# A helical minibinder against an actinomycete DNA-binding domain protein

The starting design was a 63-residue minibinder whose second and third helices lay against the target, a methylated-DNA-[protein]-cysteine S-methyltransferase DNA binding domain-containing protein from Actinomycetes. Nothing here was measured: all structures and binding effects are computational predictions.

Target sequence: MSGMQGSEPPALPDYAERVLEVTERIPPGRVLTYGDVAEWLAGESDRPSGGPRQVGRALALYGGGVPWWRVVRADGVPLPGREARALERYRTEGTPLRRGRTPSRDAPEPPPRLDLRRARWDGSGAAAED

Starting binder: GKSYFEKLYDRYKAEEGEASEKEKTQLKRIKNALKMGASDEMLAHMFRYYAALKEEREARAAQ

Here is the predicted structure of the unmutated complex.
């Protein structure tokens, strides 16, 4: 039984549409976190808002035509389940990834993370590049 | 040949005459999703959202 069974599609119109619109504005090579998007939308007056979880759900359900890989977790880890596709996009777009120093010899190899200090979009058209 | 979702996109695109701006935007997203190889499940969700936007516009026009 899928998560969308038995009822009409979720009423999505305002919040999910707004999530998609913000995501479409993120320039290549830049990212926002799910919380950043939620904060952006909350700042748009007293319209109903959601949290990071609702942002993630909107992208999971409707985000296939927007640059969904430019919205990431606060820890800089790419979207689970689609990490390879996201990394492919980051490489192509020049999105800063965390530069590891010498890896720990005694720890499992962690997944790559984005360098949010360099990658995080500040909302301007002239994103701060290094 | 074209897939089922590609044919559905073509049909909705041809019917775009009185589409709202939200409908046009969603169709553009669907086109992008088709080009990016989105799953059938994702495409089905995106088309259901498009249909809901169309229904909303049509209900408003009947007011």
């Amino acid at each position: 039984m899928s998560g969308m069974q038995g009822s009409e599609p979720p009423a999505l119109p305002d919040y999910a549409e707004r999530v998609l619109e913000v995501t479409e504005r993120i320039p290549p090579g830049r990212v926002l976190t799910y919380g950043d998007v939620a904060e952006w939308l909350a700042g748009e007056s007293d319209r109903p808002s959601g949290g990071p979880r609702q942002v993630g759900r909107a992208l999971a359900l409707y985000g296939g035509g927007v640059p969904w890989w430019r919205v990431v977790r606060a820890d800089g880890v790419p979207l689970p389940g689609r990490e390879a596709r996201a990394l492919e996009r980051y490489r192509t777009e020049g999105t800063p990834l965390r530069r590891g120093r010498t890896p720990s010899r005694d720890a499992p190899e962690p997944p790559p993370r984005l360098d949010l200090r360099r990658a995080r979009w500040d909302g301007s058209g002239a994103a701060a590049e290094d | 040949g074209k897939s089922y979702f590609e044919k559905l996109y073509d049909r909705y695109k041809a019917e775009e005459g009185e589409a709202s701006e939200k409908e046009k935007t969603q169709l553009k997203r669907i086109k992008n999703a088709l080009k990016m190889g989105a799953s059938d499940e994702m495409l089905a969700h995106m088309f259901r959202y498009y249909a809901a936007l169309k229904e909303e516009r049509e209900a408003r026009a009947a007011q």

On binder helix 2, Arg29 formed salt bridges with the target's Glu17 and Glu24 and lay against Leu20, Gly65 and Val66. Binder Asn32 hydrogen-bonded to the Gly65 backbone, Ala33 rested on Gly64, and Met36 covered Trp69 while making a backbone hydrogen bond to Arg85.

On binder helix 3, Met42 met the target's Ala60 and Gly64. Binder His45, Met46 and Tyr49 gathered around target Tyr62, with His45 also touching Leu61 and Tyr49 reaching Pro13 and hydrogen-bonding to Glu17. The starting design served as the first reference, the best so far on which each new design was built.

## The glycine loop and its surroundings

Introducing T25R/A33K/Y49N decreased the binder's predicted affinity. No reliable pose emerged, so only the old contacts offered clues. Lysine may have been too large where Ala33 met target Gly64, and asparagine was probably too short to span the target's Pro13, Tyr62 and Glu17 as Tyr49 had. Binder Thr25 had made no lasting contact.

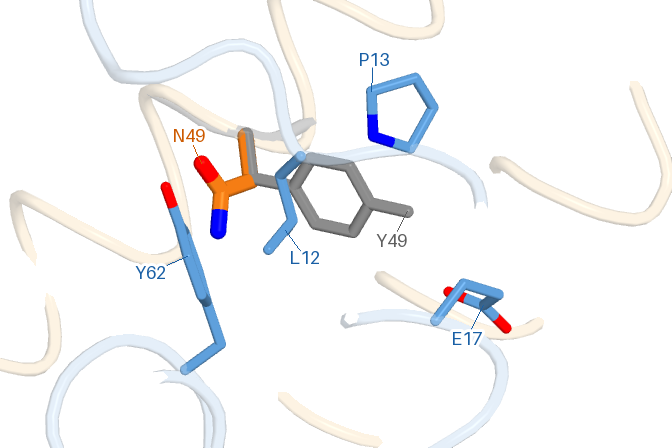
Y49N overlaid on the earlier pose, with the old side chain gray, the new one orange, and target Leu12, Pro13, Glu17 and Tyr62 blue. Only one of the repeated predictions is pictured each time, with dashes for its possible hydrogen bonds; the text follows the consensus of the predictions, so the two can differ.

Against the reference, A33K/M36W likely lost on binding, and its placement was uncertain. Both mutations added bulk, one against target Gly64 and the other at Trp69. Crowding was a plausible cause, though neither mutation was tested alone.

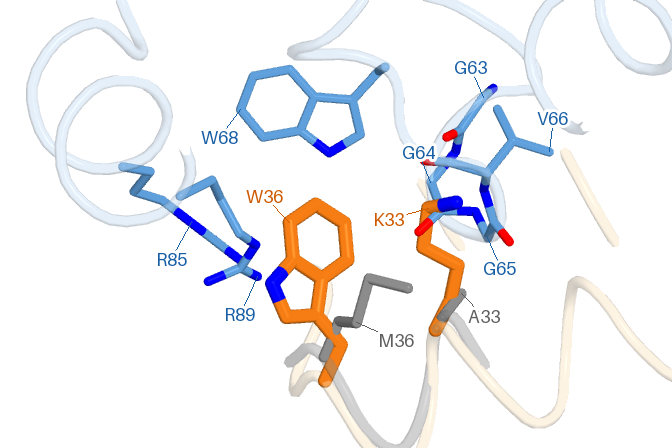
M36W and A33K overlaid on the earlier pose, near target Gly63 to Val66, Trp68, Arg85 and Arg89.

## Beside Glu24 and Ala60

Carrying K28R/Q63N, the modelled complex appeared more stable and became the reference. Binder Lys28 had held no persistent contact, whereas Arg28 formed a salt bridge with target Glu24. Arginine's longer reach and broad guanidinium group suit a carboxylate partner. Binder position 63 stayed off the interface, making Arg28 the likelier contributor.

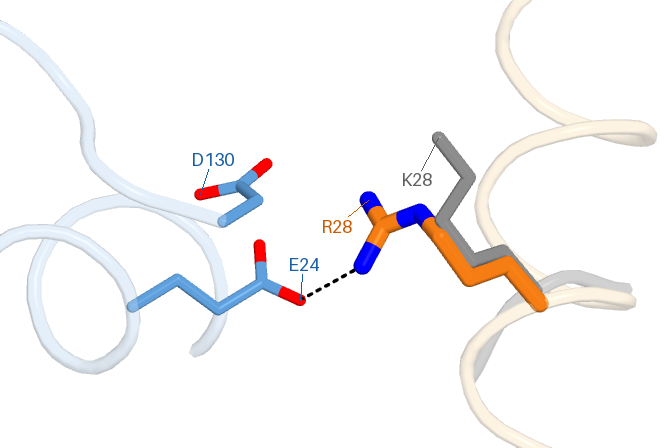
K28R with target Glu24 and Asp130.

Introducing R11K/M42V lowered the predicted affinity. Binder position 11 was away from the target with either residue. In the reference, Met42 lay along target residues Ala60 to Gly64, but the shorter, branched valine only grazed Ala60, Leu61, Gly64 and Arg82. Binder Tyr49 also lost its hold on Tyr62. Position 42 seemed to need more reach.

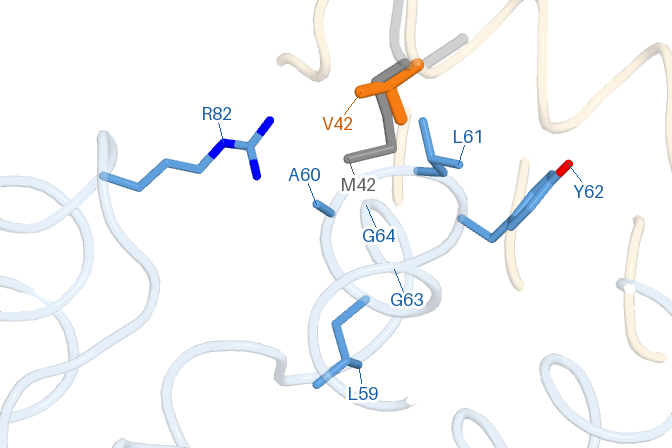
M42V with target Leu59 to Gly64 and Arg82.

## The acidic face at Glu17 and Glu24

K22N/R28Y was likely a major setback for predicted binding, leaving no dependable pose. Binder Lys22 had only brushed target Asp14, while a neutral tyrosine could not replace Arg28's salt bridge to Glu24. Both mutations removed positive charge facing an acidic surface.

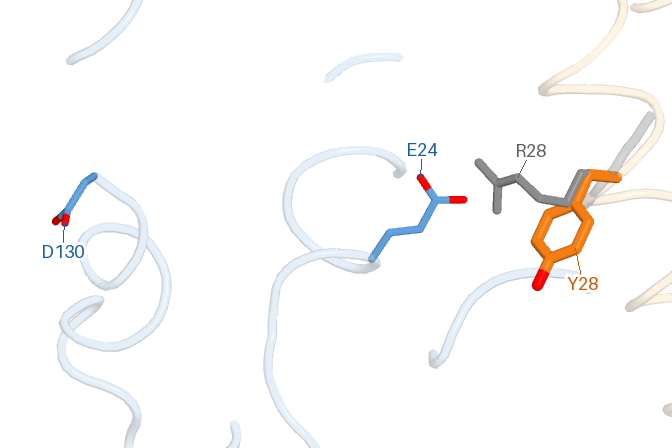
R28Y with target Glu24 and Asp130.

For R28Y/G37E, computed binding was much lower and the pose unresolved. Besides giving up the Glu24 bridge, this design put a side chain on a binder loop glycine that had skimmed target Arg85. Glutamate might have paired with that arginine, but it could also have strained the loop.

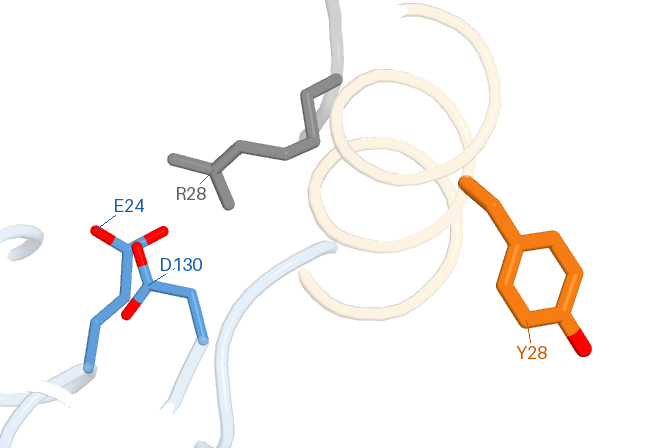
R28Y overlaid on the earlier pose, beside target Glu24 and Asp130.

Introducing R29K/M46T sharply decreased the expected affinity, and the binder could not be placed with confidence. Lysine kept the charge but probably could not bridge both target glutamates while covering Leu20 and Val66, as Arg29 had. Threonine also offered target Tyr62 less nonpolar surface than Met46.

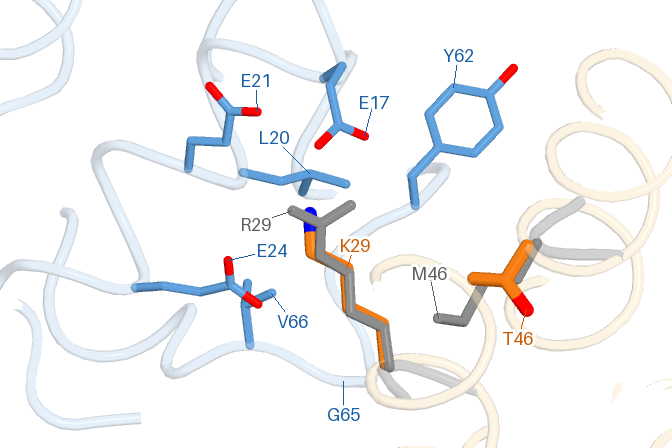
R29K and M46T overlaid on the earlier pose, with target Glu17, Leu20, Glu24, Tyr62 and Val66.

Against the reference, T25D/R28K likely lost heavily on predicted binding, with no trustworthy pose. Binder Thr25 had sat just within reach of target Glu17, so aspartate there risked repulsion. Returning to lysine presumably gave up the Glu24 bridge, but the starting design had docked with Lys28, so that alone seemed insufficient.

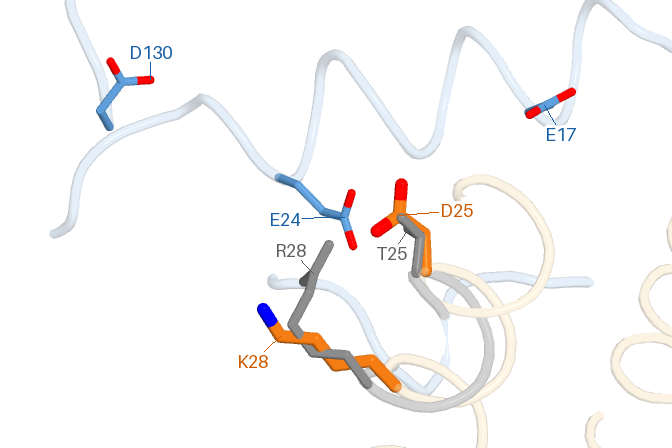
R28K and T25D with target Glu17, Glu24 and Asp130.

Carrying R28K/N32G/A33S, the computed complex appeared far less stable and had no clear geometry. Along with the reversion at position 28, glycine removed the amide that bonded to target Gly65 and may have loosened helix 2. Serine put a hydroxyl where Ala33's methyl had fitted against Gly64.

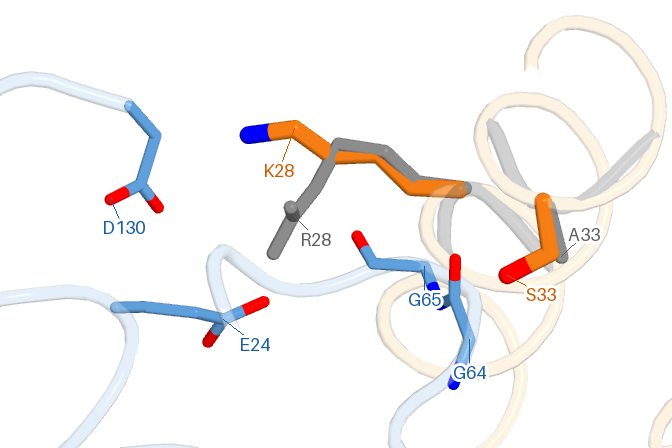
A33S and R28K overlaid on the earlier pose, with target Glu24, Gly64, Gly65 and Asp130.

Introducing R28F/R29Y greatly lowered the predicted affinity, and no convincing pose remained. Aromatic rings might cover the target's Leu20 and Val66, but they left Glu17 and Glu24 without the arginines' complementary charge.

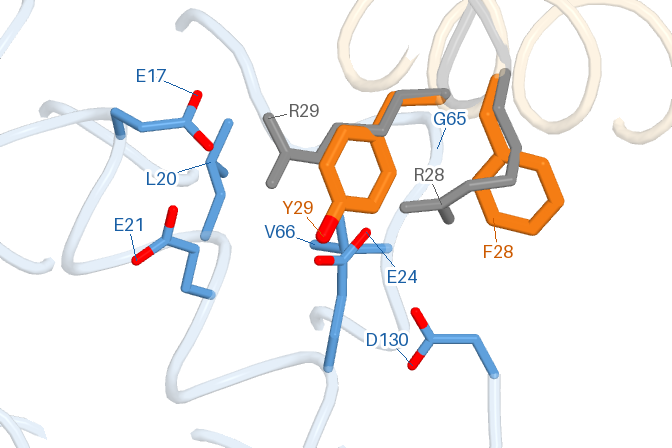
R29Y and R28F overlaid on the earlier pose, with target Glu17, Leu20, Glu24 and Val66.

## The backbone at Ala60 and Gly65

M36L/M42Q was likely a large improvement in predicted binding, and both mutations were carried forward. Binder Met36 had covered target Gly65 and Trp69, whereas Leu36 made only glancing contacts with Gly64, Arg85 and Arg89. Gln42 exchanged methionine's broad packing for a hydrogen bond to the target's Ala60 backbone. Glutamine keeps the reach that valine lacked and adds a polar tip, which may explain the gain, though Leu36's share was unknown.

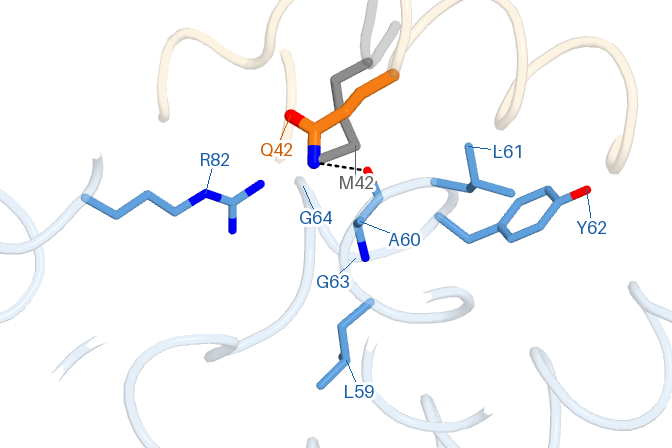
M42Q with target Leu59 to Gly64 and Arg82.

For R29Y/N32L, expected binding was far lower, without a settled pose. Tyrosine could not reproduce Arg29's salt bridges to target Glu17 and Glu24. Leucine, although close to asparagine in size, had no side-chain donor for the Gly65 backbone.

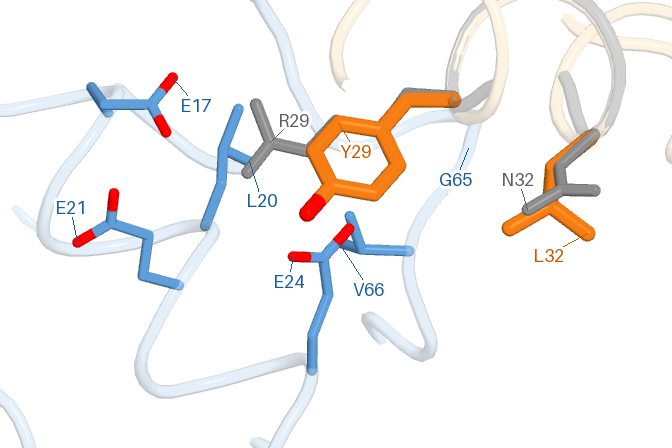
R29Y and N32L overlaid on the earlier pose, with target Glu17, Glu24, Gly65 and Val66.

## The scaffold, the Tyr62 patch and helix 2

Introducing G17P/L43F/E58L increased the predicted affinity, giving a new reference. Binder position 17 in helix 1 and positions 43 and 58 in helix 3 had no sustained target contact before or after. The contacts did not explain the gain, though an effect on the binder's own fold was possible.

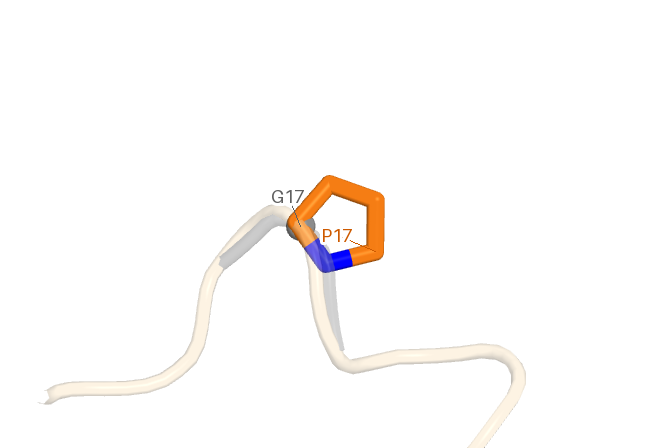
G17P, with the old binder overlaid on the new pose and no target residue close enough to draw.

Against the reference, A44E/H45F/Y49I likely lost by a wide margin on computed binding. Binder position 44 stayed clear of the target. Phe45 kept target Tyr62 but lost Leu61, and Ile49 met Leu12 and Tyr62 while giving up Pro13 and the Glu17 hydrogen bond. Binder Ala33 and Met46 also came away from Gly64 and Tyr62, respectively. Nonpolar surface alone did not seem enough to seat helix 3.

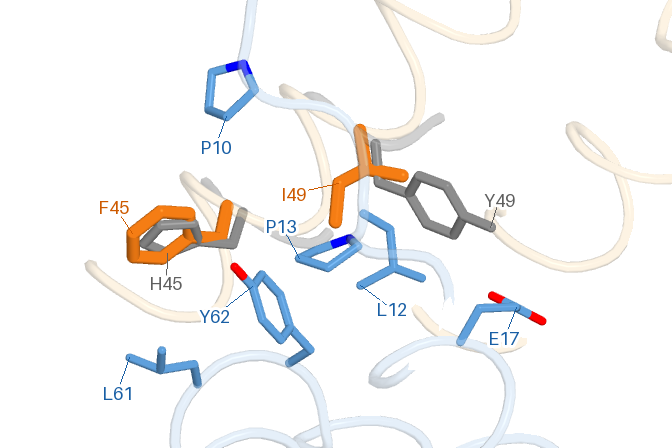
Y49I and H45F with target Leu12, Pro13, Glu17, Leu61 and Tyr62.

Carrying R28I/H45L/Y49E, the modelled complex appeared much less stable, and its pose was indeterminate. Isoleucine could not form the bridge to target Glu24, and both rings beside Tyr62 were gone. Glutamate also put a negative charge where Tyr49 had bonded to target Glu17, probably adding repulsion.

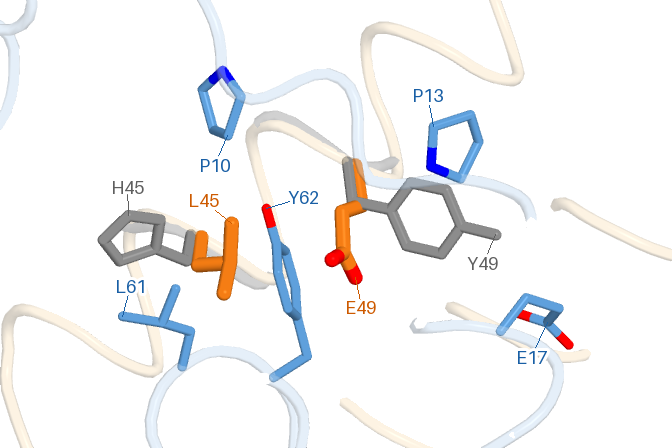
Y49E and H45L overlaid on the earlier pose, with target Pro13, Glu17, Leu61 and Tyr62.

Introducing R29Y/L36E/A38S steeply lowered the expected affinity and gave no credible pose. Arg29's salt bridges were again sacrificed. Binder Leu36 had by now settled against target Trp69, a ring likely to prefer leucine to a carboxylate. Ala38, in the binder's loop, had only grazed Gly64.

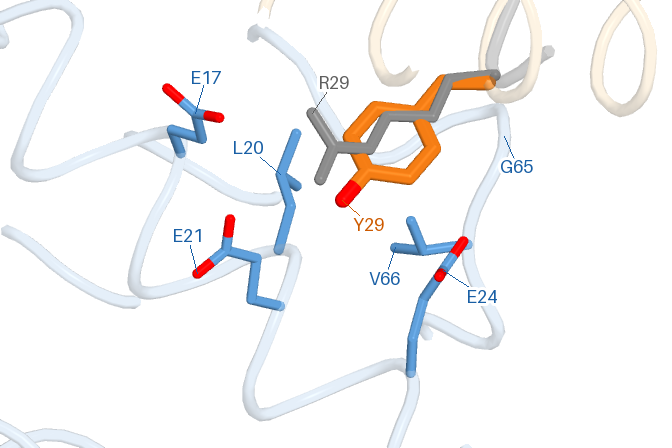
R29Y with target Glu17, Leu20, Glu24 and Val66.

## What the target wants

The best design combined G17P/K28R/M36L/M42Q/L43F/E58L/Q63N. It was predicted to bind far better than the start, with a confidently modelled interface in which Gln42 also hydrogen-bonded to target Arg82.

Final binder: GKSYFEKLYDRYKAEEPEASEKEKTQLRRIKNALKLGASDEQFAHMFRYYAALKEERLARAAN

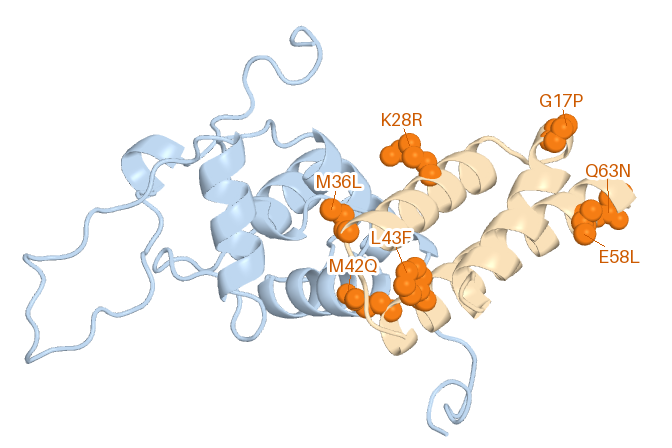
The final complex, with the target pale blue, the binder pale orange, and side chains that differ from the start as orange spheres.

The predictions favored arginine at binder positions 28 and 29, facing the target's Glu24 and Glu17. They favored amides that reach the target backbone, Asn32 to Gly65 and Gln42 to Ala60, along with a small Ala33 against Gly64 and a nonpolar Leu36 on Trp69. Around target Tyr62, the preferred set remained His45, Met46 and Tyr49, with the tyrosine also bonding to Glu17.

Every design changed several residues, so these preferences are inferences. On that basis, the predictions argued against replacing either arginine, even with lysine, and against placing acids near target Glu17. They also disfavored bulk at position 33, a short branched residue at 42, and loss of the rings at 45 and 49.